# Shaping an antibody interface against ThiS

The target is the thiamine biosynthesis protein ThiS from Anaerococcus: MVLINGKEVKIKNEISLYEFLKENKFDPHFVAVEVNQELVKRENFKNFLVKDGYKVEVFSFVGGG

The starting antibody Fv, with each chain numbered sequentially: VH: EVHLVESGGALVKPGGSLKLSCAASGFNFRRAMMSWVRQTPDKRLEWVATIDIISLGTYYPDSVKGQFTISRDNAKNTLYLQMSSLKSEDTAMYYCSIYINPTMAYWGQGTSVTVSS VL: DVLMTQTPLSLPVSLGDQASISCKSSQSLDDDDDDHHIEWYLQKPGQSPKLLVYKVSNLASGVPDRFSGSGSGTDFTLKISRVEAEDLGTYYCFQISLDWYAFGGGTKLEIK

The two are predicted to dock like this:
Amino acid sequence: MVLINGKEVKIKNEISLYEFLKENKFDPHFVAVEVNQELVKRENFKNFLVKDGYKVEVFSFVGGG
Amino acid sequence: EVHLVESGGALVKPGGSLKLSCAASGFNFRRAMMSWVRQTPDKRLEWVATIDIISLGTYYPDSVKGQFTISRDNAKNTLYLQMSSLKSEDTAMYYCSIYINPTMAYWGQGTSVTVSS
Amino acid sequence: DVLMTQTPLSLPVSLGDQASISCKSSQSLDDDDDDHHIEWYLQKPGQSPKLLVYKVSNLASGVPDRFSGSGSGTDFTLKISRVEAEDLGTYYCFQISLDWYAFGGGTKLEIK
């Protein structure tokens, strides 16, 4: 189980943060992401592996405050 | 509605420094990803800096890395670009912009920087 | 550095003509799922650029359907089926990558 913005999701295998974001309906080009309270820069999204027990915080501008 | 107003452009001698500002309103500023883009006199457009939401990260092209610094003050709804070691090649109109999903980019009117002896 | 090469640099037209503007990247866009982020902008004299097309082929709000975007890999195209006076100005393509961005050199659409 991985937490994404406090929501539990299942992953079958370790996947890149890039793929994880797309599976969860985020556009990786327009988000900032912390994993376990550490920033992952977008240049590392395709190489950073998401594993069971990780806490992912996704920050996006979605319009209207 | 989104409003972006750039300021601080000036005539500066080579080697000088300048700090640009972008006053913003009409959106949740701290939750915005914002950029600086410049237009040189030959009308070429160049991206020069991006800052993530809540100032979590900054990104620069190699051409200005180490010379320009993007920052923001979320309490004042103001984006900044600190420029140093200015060269004639940095002469341009400087725009701030934001990206709003689904990529409806908004641009200010620009502020003019001239680097000349 | 990735370059976006835009052609032609100047495109003289008569009103009502079709127009086609090409944008080519120096490297294939490195997206495993072919999710390309190419935008097209129009800048009229004295104005900031305005978004026309995003994600290759999606028209921005209020953009007339005489505009269309297409392309994949390294090659992208903006077409105008029937040029109107309001379409005159300079067009730019723009590549959005994860951590860098690049503009094309511009195409001035002008009256013959």
């Amino acid at each position: 189980m991985v937490l994404i913005n406090g929501k539990e999701v299942k992953i079958k295998n370790e996947i890149s943060l890039y793929e994880f974001l797309k599976e969860n309906k985020f556009d990786p080009h327009f988000v900032a992401v912390e994993v376990n309270q550490e920033l992952v820069k977008r240049e590392n999204f395709k190489n950073f592996l998401v594993k069971d027990g990780y806490k992912v915080e996704v920050f996006s501008f979605v319009g209207g405050g | 509605e989104v409003h972006l107003v750039e300021s601080g452009g000036a005539l500066v001698k080579p080697g000088g420094s300048l700090k640009l500002s972008c006053a913003a309103s009409g959106f949740n500023f701290r939750r915005a990803m914002m950029s600086w883009v410049r237009q040189t006199p030959d009308k070429r457009l160049e991206w020069v800096a991006t800052i993530d939401i809540i100032s979590l990260g900054t990104y620069y092209p190699d051409s200005v890395k180490g010379q320009f610094t993007i920052s923001r003050d979320n309490a004042k709804n103001t984006l900044y670009l600190q420029m140093s070691s200015l060269k004639s090649e940095d002469t341009a109109m400087y725009y701030c912009s934001i990206y709003i999903n689904p990529t409806m980019a908004y641009w200010g009117q620009g502020t003019s920087v001239t680097v000349s002896s | 550095d990735v370059l976006m090469t835009q052609t032609p640099l100047s495109l003289p037209v008569s009103l009502g003509d079709q127009a086609s503007i090409s944008c080519k990247s120096s490297q294939s866009l490195d997206d495993d799922d072919d999710d390309h982020h190419i935008e097209w902008y129009l800048q009229k004299p004295g104005q900031s650029p305005k978004l026309l097309v995003y994600k290759v082929s999606n028209l921005a709000s209020g953009v007339p359907d005489r505009f269309s975007g297409s392309g994949s890999g390294t090659d992208f195209t903006l077409k105008i089926s029937r040029v109107e006076a309001e379409d005159l100005g300079t067009y730019y393509c723009f590549q959005i990558s994860l951590d860098w961005y690049a503009f094309g050199g511009g195409t001035k659409l002008e009256i013959k």

Every structure and outcome here comes from computation, and none from measurement.

## The heavy and light third loops

Is heavy N101S predicted to enhance affinity, reduce it or be neutral?

Neutral, so the parent sequence stands. Asparagine and serine both only graze target Phe61, which suggests there is little here to lose.

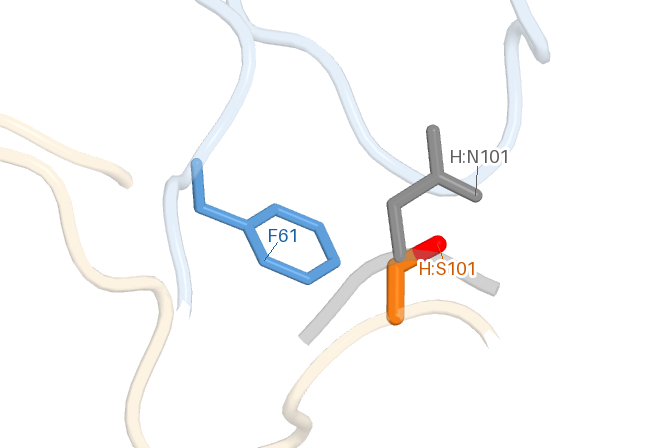
Heavy N101S beside target Phe61, with the old side chain gray, the new one orange and the target blue. Each close-up shows one of several predicted models, with close polar atoms joined by dashes; the text counts only contacts that most of the models share.

Does heavy Y59M with light D31Q/L98F push predicted affinity up or down?

Down, and the mutant cannot be placed reliably. In the parent sequence, heavy Tyr59 lies against target Lys41 and Arg42, light Asp31 pairs with target Lys46, and light Leu98 nestles among target Tyr18, Pro28, His29, Arg42 and Lys46. Disturbing any of these could explain the loss.

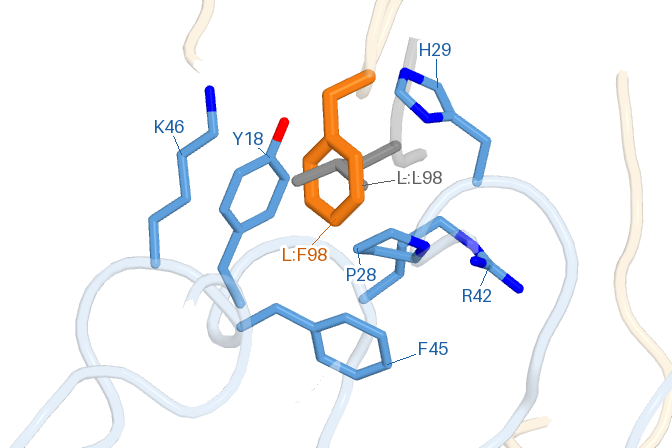
Light L98F among target Tyr18, Pro28, His29, Arg42, Phe45 and Lys46.

Does heavy Y99R damage predicted binding?

It doesn't; predicted binding improves, and the mutation is kept. Tyrosine touches target Phe30, while arginine reaches both Phe30 and Phe61. Its long, flexible side chain and positive tip plausibly suit these aromatic rings.

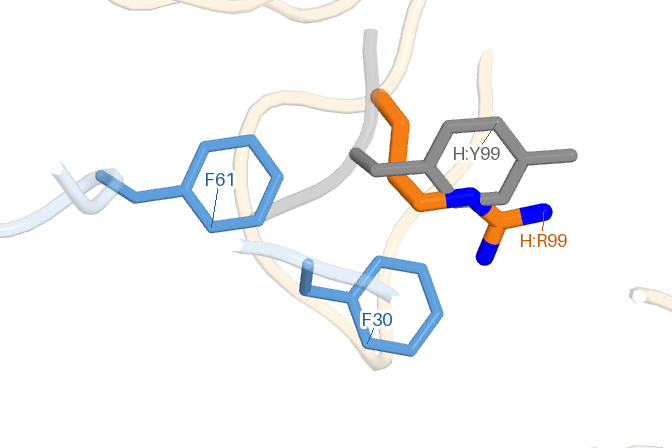
Heavy Y99R with target Phe30 and Phe61.

## The heavy second loop and the target's strands

How would you classify the predicted effect of heavy I54S/L56K/P102I?

Affinity-enhancing, and all three mutations enter the parent sequence. Heavy Lys56 trades leucine's contacts with target Ala32 and Phe59 for a salt bridge to Glu34 and packing against Leu39. Heavy Ser54 still meets target Phe59, and heavy Ile102 keeps target Phe30 while exchanging Phe61 for Asp27. Heavy Asp52 loses its salt bridge to target Arg42. The new charge pair is an appealing explanation, but no mutant isolates it.

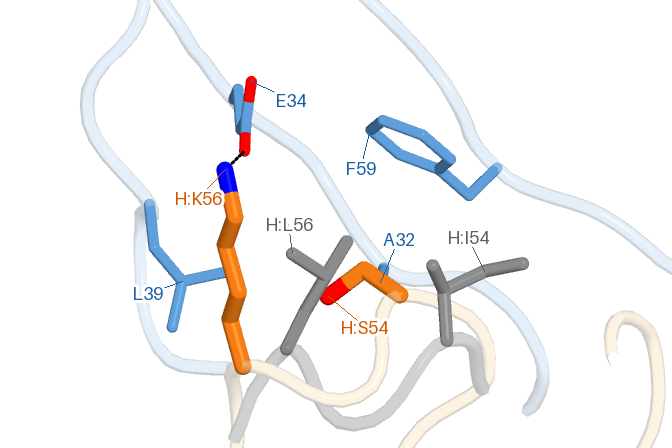
Heavy L56K and I54S near target Ala32, Glu34, Leu39 and Phe59.

## The light loops and the target's helices

Which way does light L98I move predicted affinity?

Sharply down, so leucine stays. Isoleucine keeps most of the same neighbors and makes a backbone hydrogen bond to target Arg42, but loses Lys46. Farther away, heavy Ser54 leaves target Phe59 and heavy Lys56 loses its bridge to Glu34. Branching closer to the backbone may alter how the whole antibody sits.

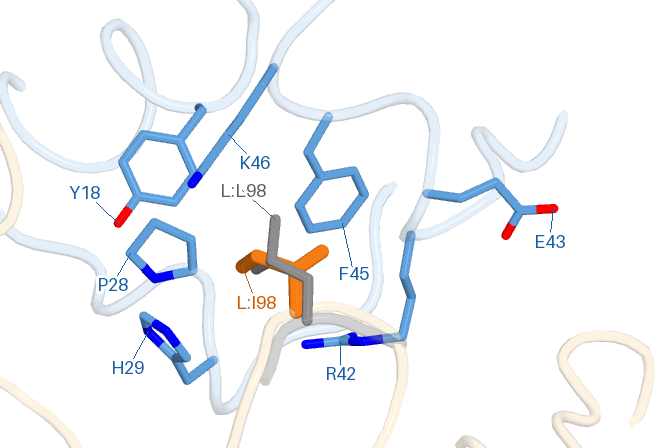
Light L98I among target Tyr18, Pro28, His29, Arg42 and Lys46.

Is heavy R31K/K56R with light L98R expected to harm binding?

It is; predicted binding suffers badly, and no dependable pose emerges. The heavy mutations preserve charge but reshape the residues that meet target Val62 and Glu34. Light Arg98 would put a bulky positive group into leucine's site beside target Arg42 and Lys46, a plausible but unproven cause.

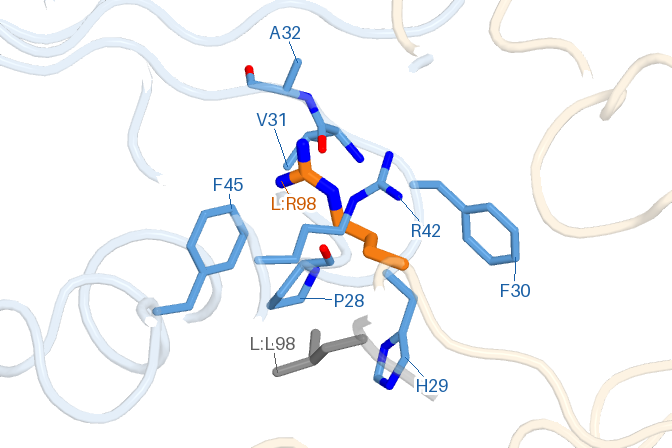
Light L98R overlaid on the earlier design's pose, near target Pro28, His29, Phe30 and Arg42.

Would you class light D34Y as raising, lowering or preserving predicted affinity?

Preserving it, and the parent sequence is unchanged. Aspartate skims target Lys22 and Lys46, and tyrosine skims only Lys22. Heavy Met33 gains contact with target Phe61 without evident benefit. The mutated position seems peripheral.

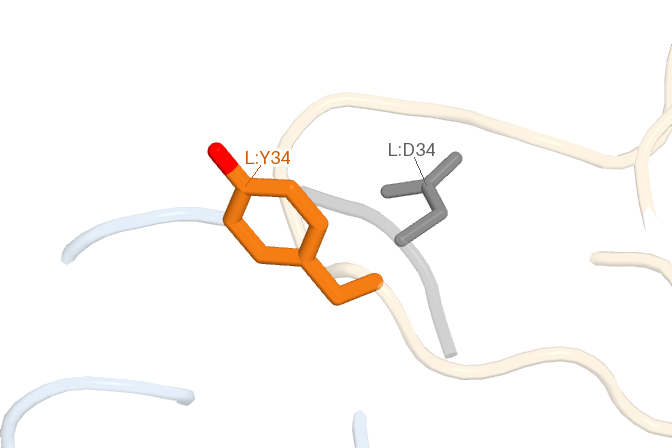
Light D34Y with the old binder overlaid on the new pose, and no target residue near enough to draw.

## Around target Phe59, Phe61 and His29

Does predicted affinity rise or fall with heavy I53T/S54D/Y59F?

It falls steeply, and the mutant is discarded. Heavy Ile53 spans target Phe59, Ser60 and Phe61, whereas the smaller, polar threonine only brushes Ala32 and Phe59. Heavy Asp54 still meets target Phe59. Without its hydroxyl, heavy residue 59 loses the hydrogen bond to target Arg42's backbone, along with packing against Lys41. Both lost packing and lost hydrogen bonding probably contribute.

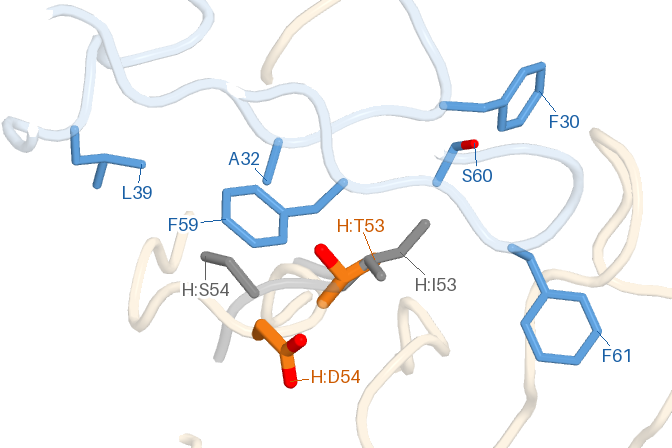
Heavy I53T and S54D near target Ala32, Phe59, Ser60 and Phe61.

Does heavy S54G with light D34L/I96F impair modelled binding?

It does, severely. Heavy Gly54 and light Leu34 make no lasting target contact, while light Phe96 meets target His29 and Phe30 as isoleucine does. Heavy Ile53 and Arg99 both lose target Phe61, and heavy Thr58 loses its backbone hydrogen bond to target Lys41. The larger ring or the more flexible glycine may shift the fit.

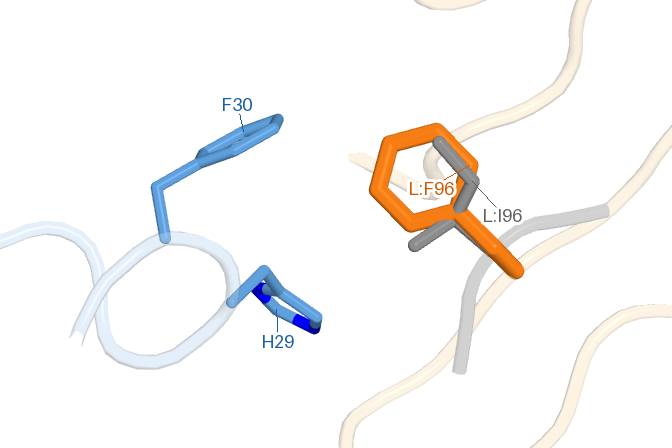
Light I96F against target His29 and Phe30.

In predicted affinity, is light D34W/H37L/L98V a gain, a loss or neutral?

A large loss. Light Trp34 gains packing along target Lys22, Phe26, Asp27 and Pro28. However, light Leu37 cannot make histidine's hydrogen bond to target Asp27, and the shorter light Val98 misses target Pro28, Phe45 and Lys46. Extra contact at the rim apparently cannot compensate.

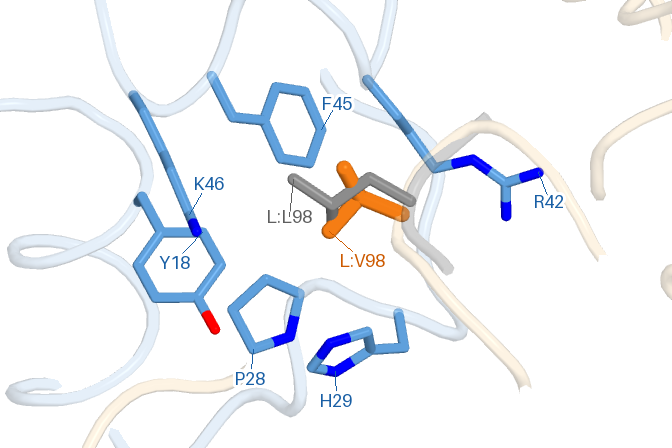
Light L98V among target Tyr18, Pro28, His29, Arg42, Phe45 and Lys46.

Do you expect heavy R31N/N101Q with light L98D to send affinity up or down?

Far down in the prediction, with no trustworthy pose. Heavy Arg31 normally rests on target Val62, and heavy Asn101 hardly touches the target. Although target Arg42 and Lys46 are nearby, light Asp98 is probably a poor substitute for leucine's nonpolar packing.

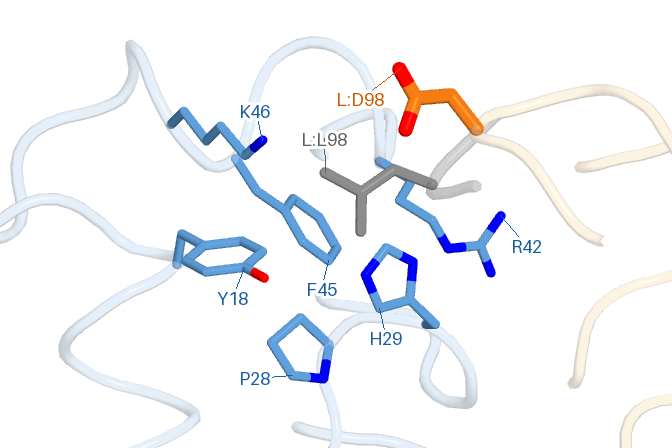
Light L98D near target Tyr18, Pro28, His29, Arg42 and Lys46.

## The heavy loops and their neighbors

Does heavy I102V weaken predicted binding?

It doesn't; predicted binding is stable, and the parent sequence retains isoleucine. Valine keeps target Phe30 but no longer reaches Asp27, so that second contact seems dispensable.

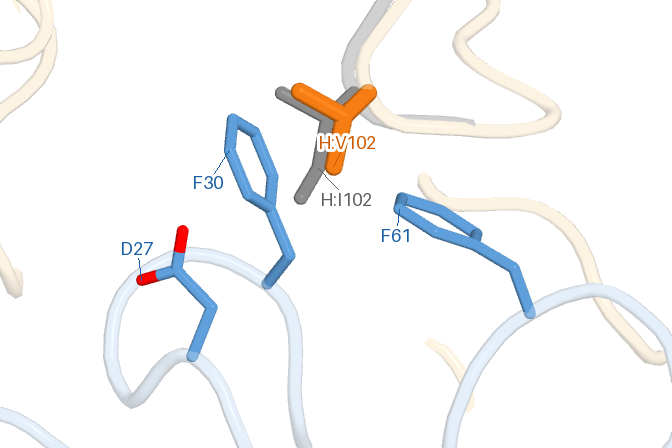
Heavy I102V near target Asp27, Phe30 and Phe61.

How should heavy R31P/D52S/Y59Q be classified for predicted affinity?

Strongly affinity-reducing, and the mutant's placement is uncertain. The mutations replace heavy residues that meet target Val62, Ala32, and Lys41 and Arg42, respectively. Proline constrains the backbone and glutamine lacks tyrosine's broad ring, but their effects cannot be separated.

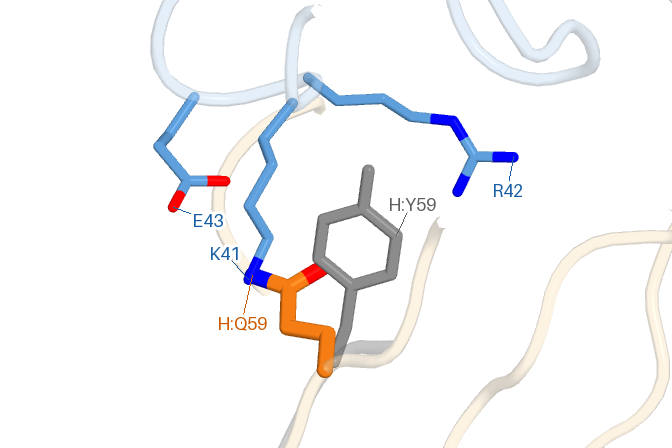
Heavy Y59Q overlaid on the earlier design's pose, near target Lys41, Arg42 and Glu43.

Does heavy N28Q/I53L/S54E lift or lower predicted affinity?

It lowers it. Heavy Gln28 loses asparagine's contact with target Val62, heavy Leu53 exchanges target Phe59 for Val31, and heavy Glu54 stays against target Phe59. Heavy Asp52 regains its bridge to target Arg42, which apparently does not offset the altered packing.

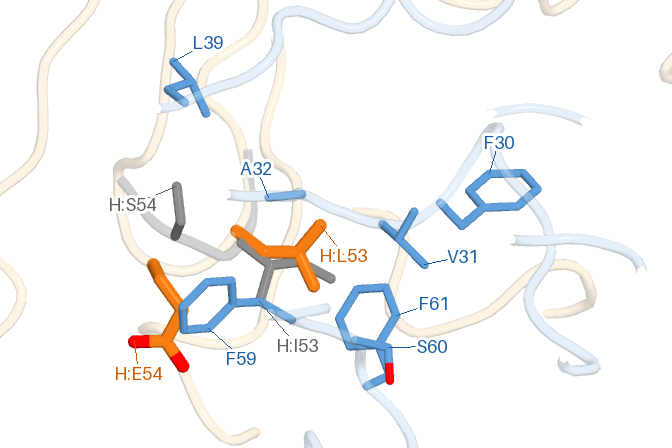
Heavy I53L and S54E near target Val31, Phe59, Ser60 and Phe61.

## The target's Asp27 loop and the light chain

Is heavy S54A with light H37F/K55R predicted to hurt binding?

It is; predicted binding suffers. Light Phe37 still lies against target His29 and Phe30 but loses the hydrogen bond to Asp27. Light Arg55 turns lysine's glancing contact with that aspartate into a salt bridge, while heavy Ala54 only grazes target Phe59. The new bridge seems insufficient to cover these losses.

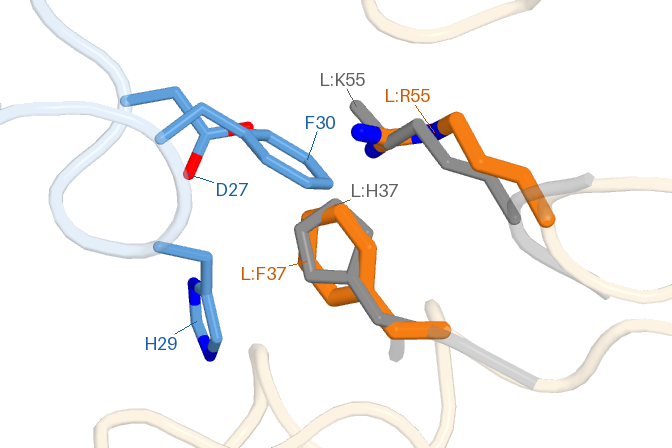
Light H37F and K55R near target Asp27, His29 and Phe30.

Is heavy N101S/T103S with light S97G enhancing, reducing or neutral for predicted affinity?

Enhancing, and all three mutations are carried forward. Before and after, heavy residue 101 skims target Phe61, heavy residue 103 has no stable contact, and light residue 97 skims target His29. The contacts do not explain the gain. Since heavy N101S alone is neutral, the other mutations or the combination may help the loops settle.

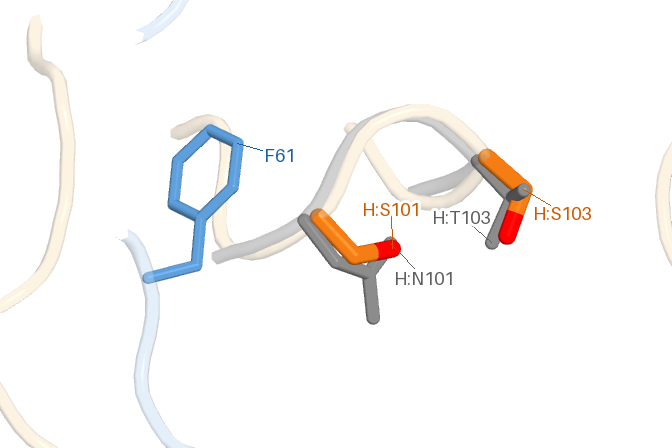
Heavy N101S and T103S near target Phe61.

Where does light D33M/G97Q/L98E take predicted affinity?

Far down, without a credible pose. Methionine cannot keep light Asp33's salt bridge to target Lys22, glutamine adds bulk near target His29, and glutamate puts charge into light Leu98's packing site. Each is a plausible cost.

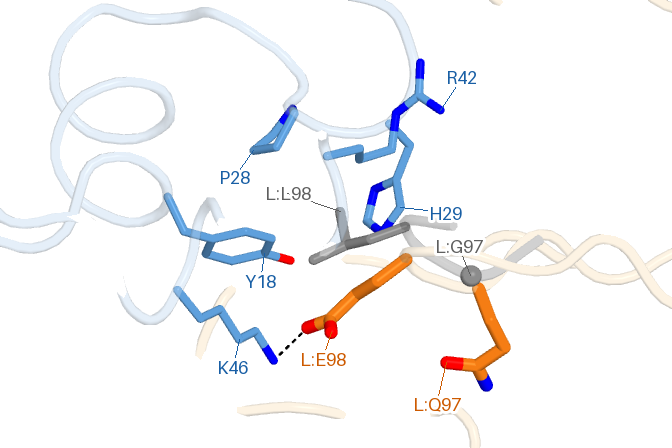
Light L98E and G97Q near target Tyr18, Pro28, His29, Arg42 and Lys46.

## What the target asks of a binder

The best design carries heavy I54S/L56K/Y99R/N101S/P102I/T103S and light S97G. Its modelled interface is confident, and its predicted binding is far better than at the start.

Its sequence is: VH: EVHLVESGGALVKPGGSLKLSCAASGFNFRRAMMSWVRQTPDKRLEWVATIDISSKGTYYPDSVKGQFTISRDNAKNTLYLQMSSLKSEDTAMYYCSIRISISMAYWGQGTSVTVSS VL: DVLMTQTPLSLPVSLGDQASISCKSSQSLDDDDDDHHIEWYLQKPGQSPKLLVYKVSNLASGVPDRFSGSGSGTDFTLKISRVEAEDLGTYYCFQIGLDWYAFGGGTKLEIK

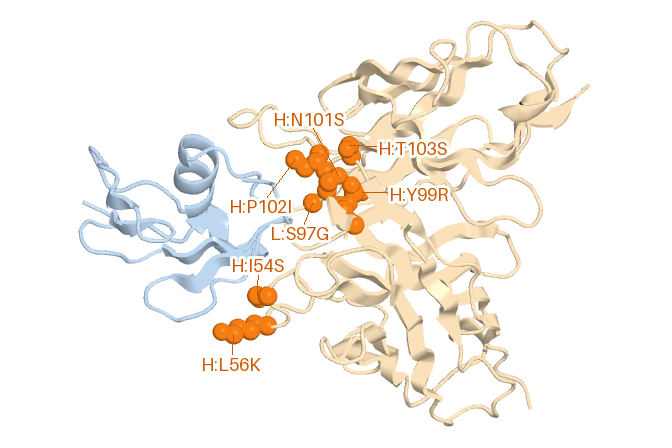
The final complex, with the target pale blue, the binder pale orange and side chains that differ from the start as orange spheres.

The predictions favor leucine at light 98, among target Tyr18, Pro28, His29, Arg42 and Lys46. Even isoleucine alone fares much worse, and every combination placing a smaller, aromatic or charged residue there also loses. Across target Phe30 and Phe61, they favor the reach of heavy Arg99, with isoleucine or valine at heavy 102 against Phe30.

Evidence from combined mutations is less direct. It favors heavy Ile53 and Ser54 against target Phe59, heavy Lys56 opposite target Glu34, and small residues at heavy 103 and light 97. It also favors keeping side chains that both pack and hydrogen-bond: heavy Tyr59 at target Arg42, and light His37 at target Asp27 and His29.

The predictions discourage trading these contacts for extra bulk at the rim or for an added salt bridge, since neither rescues a mutant whose central fit is disturbed.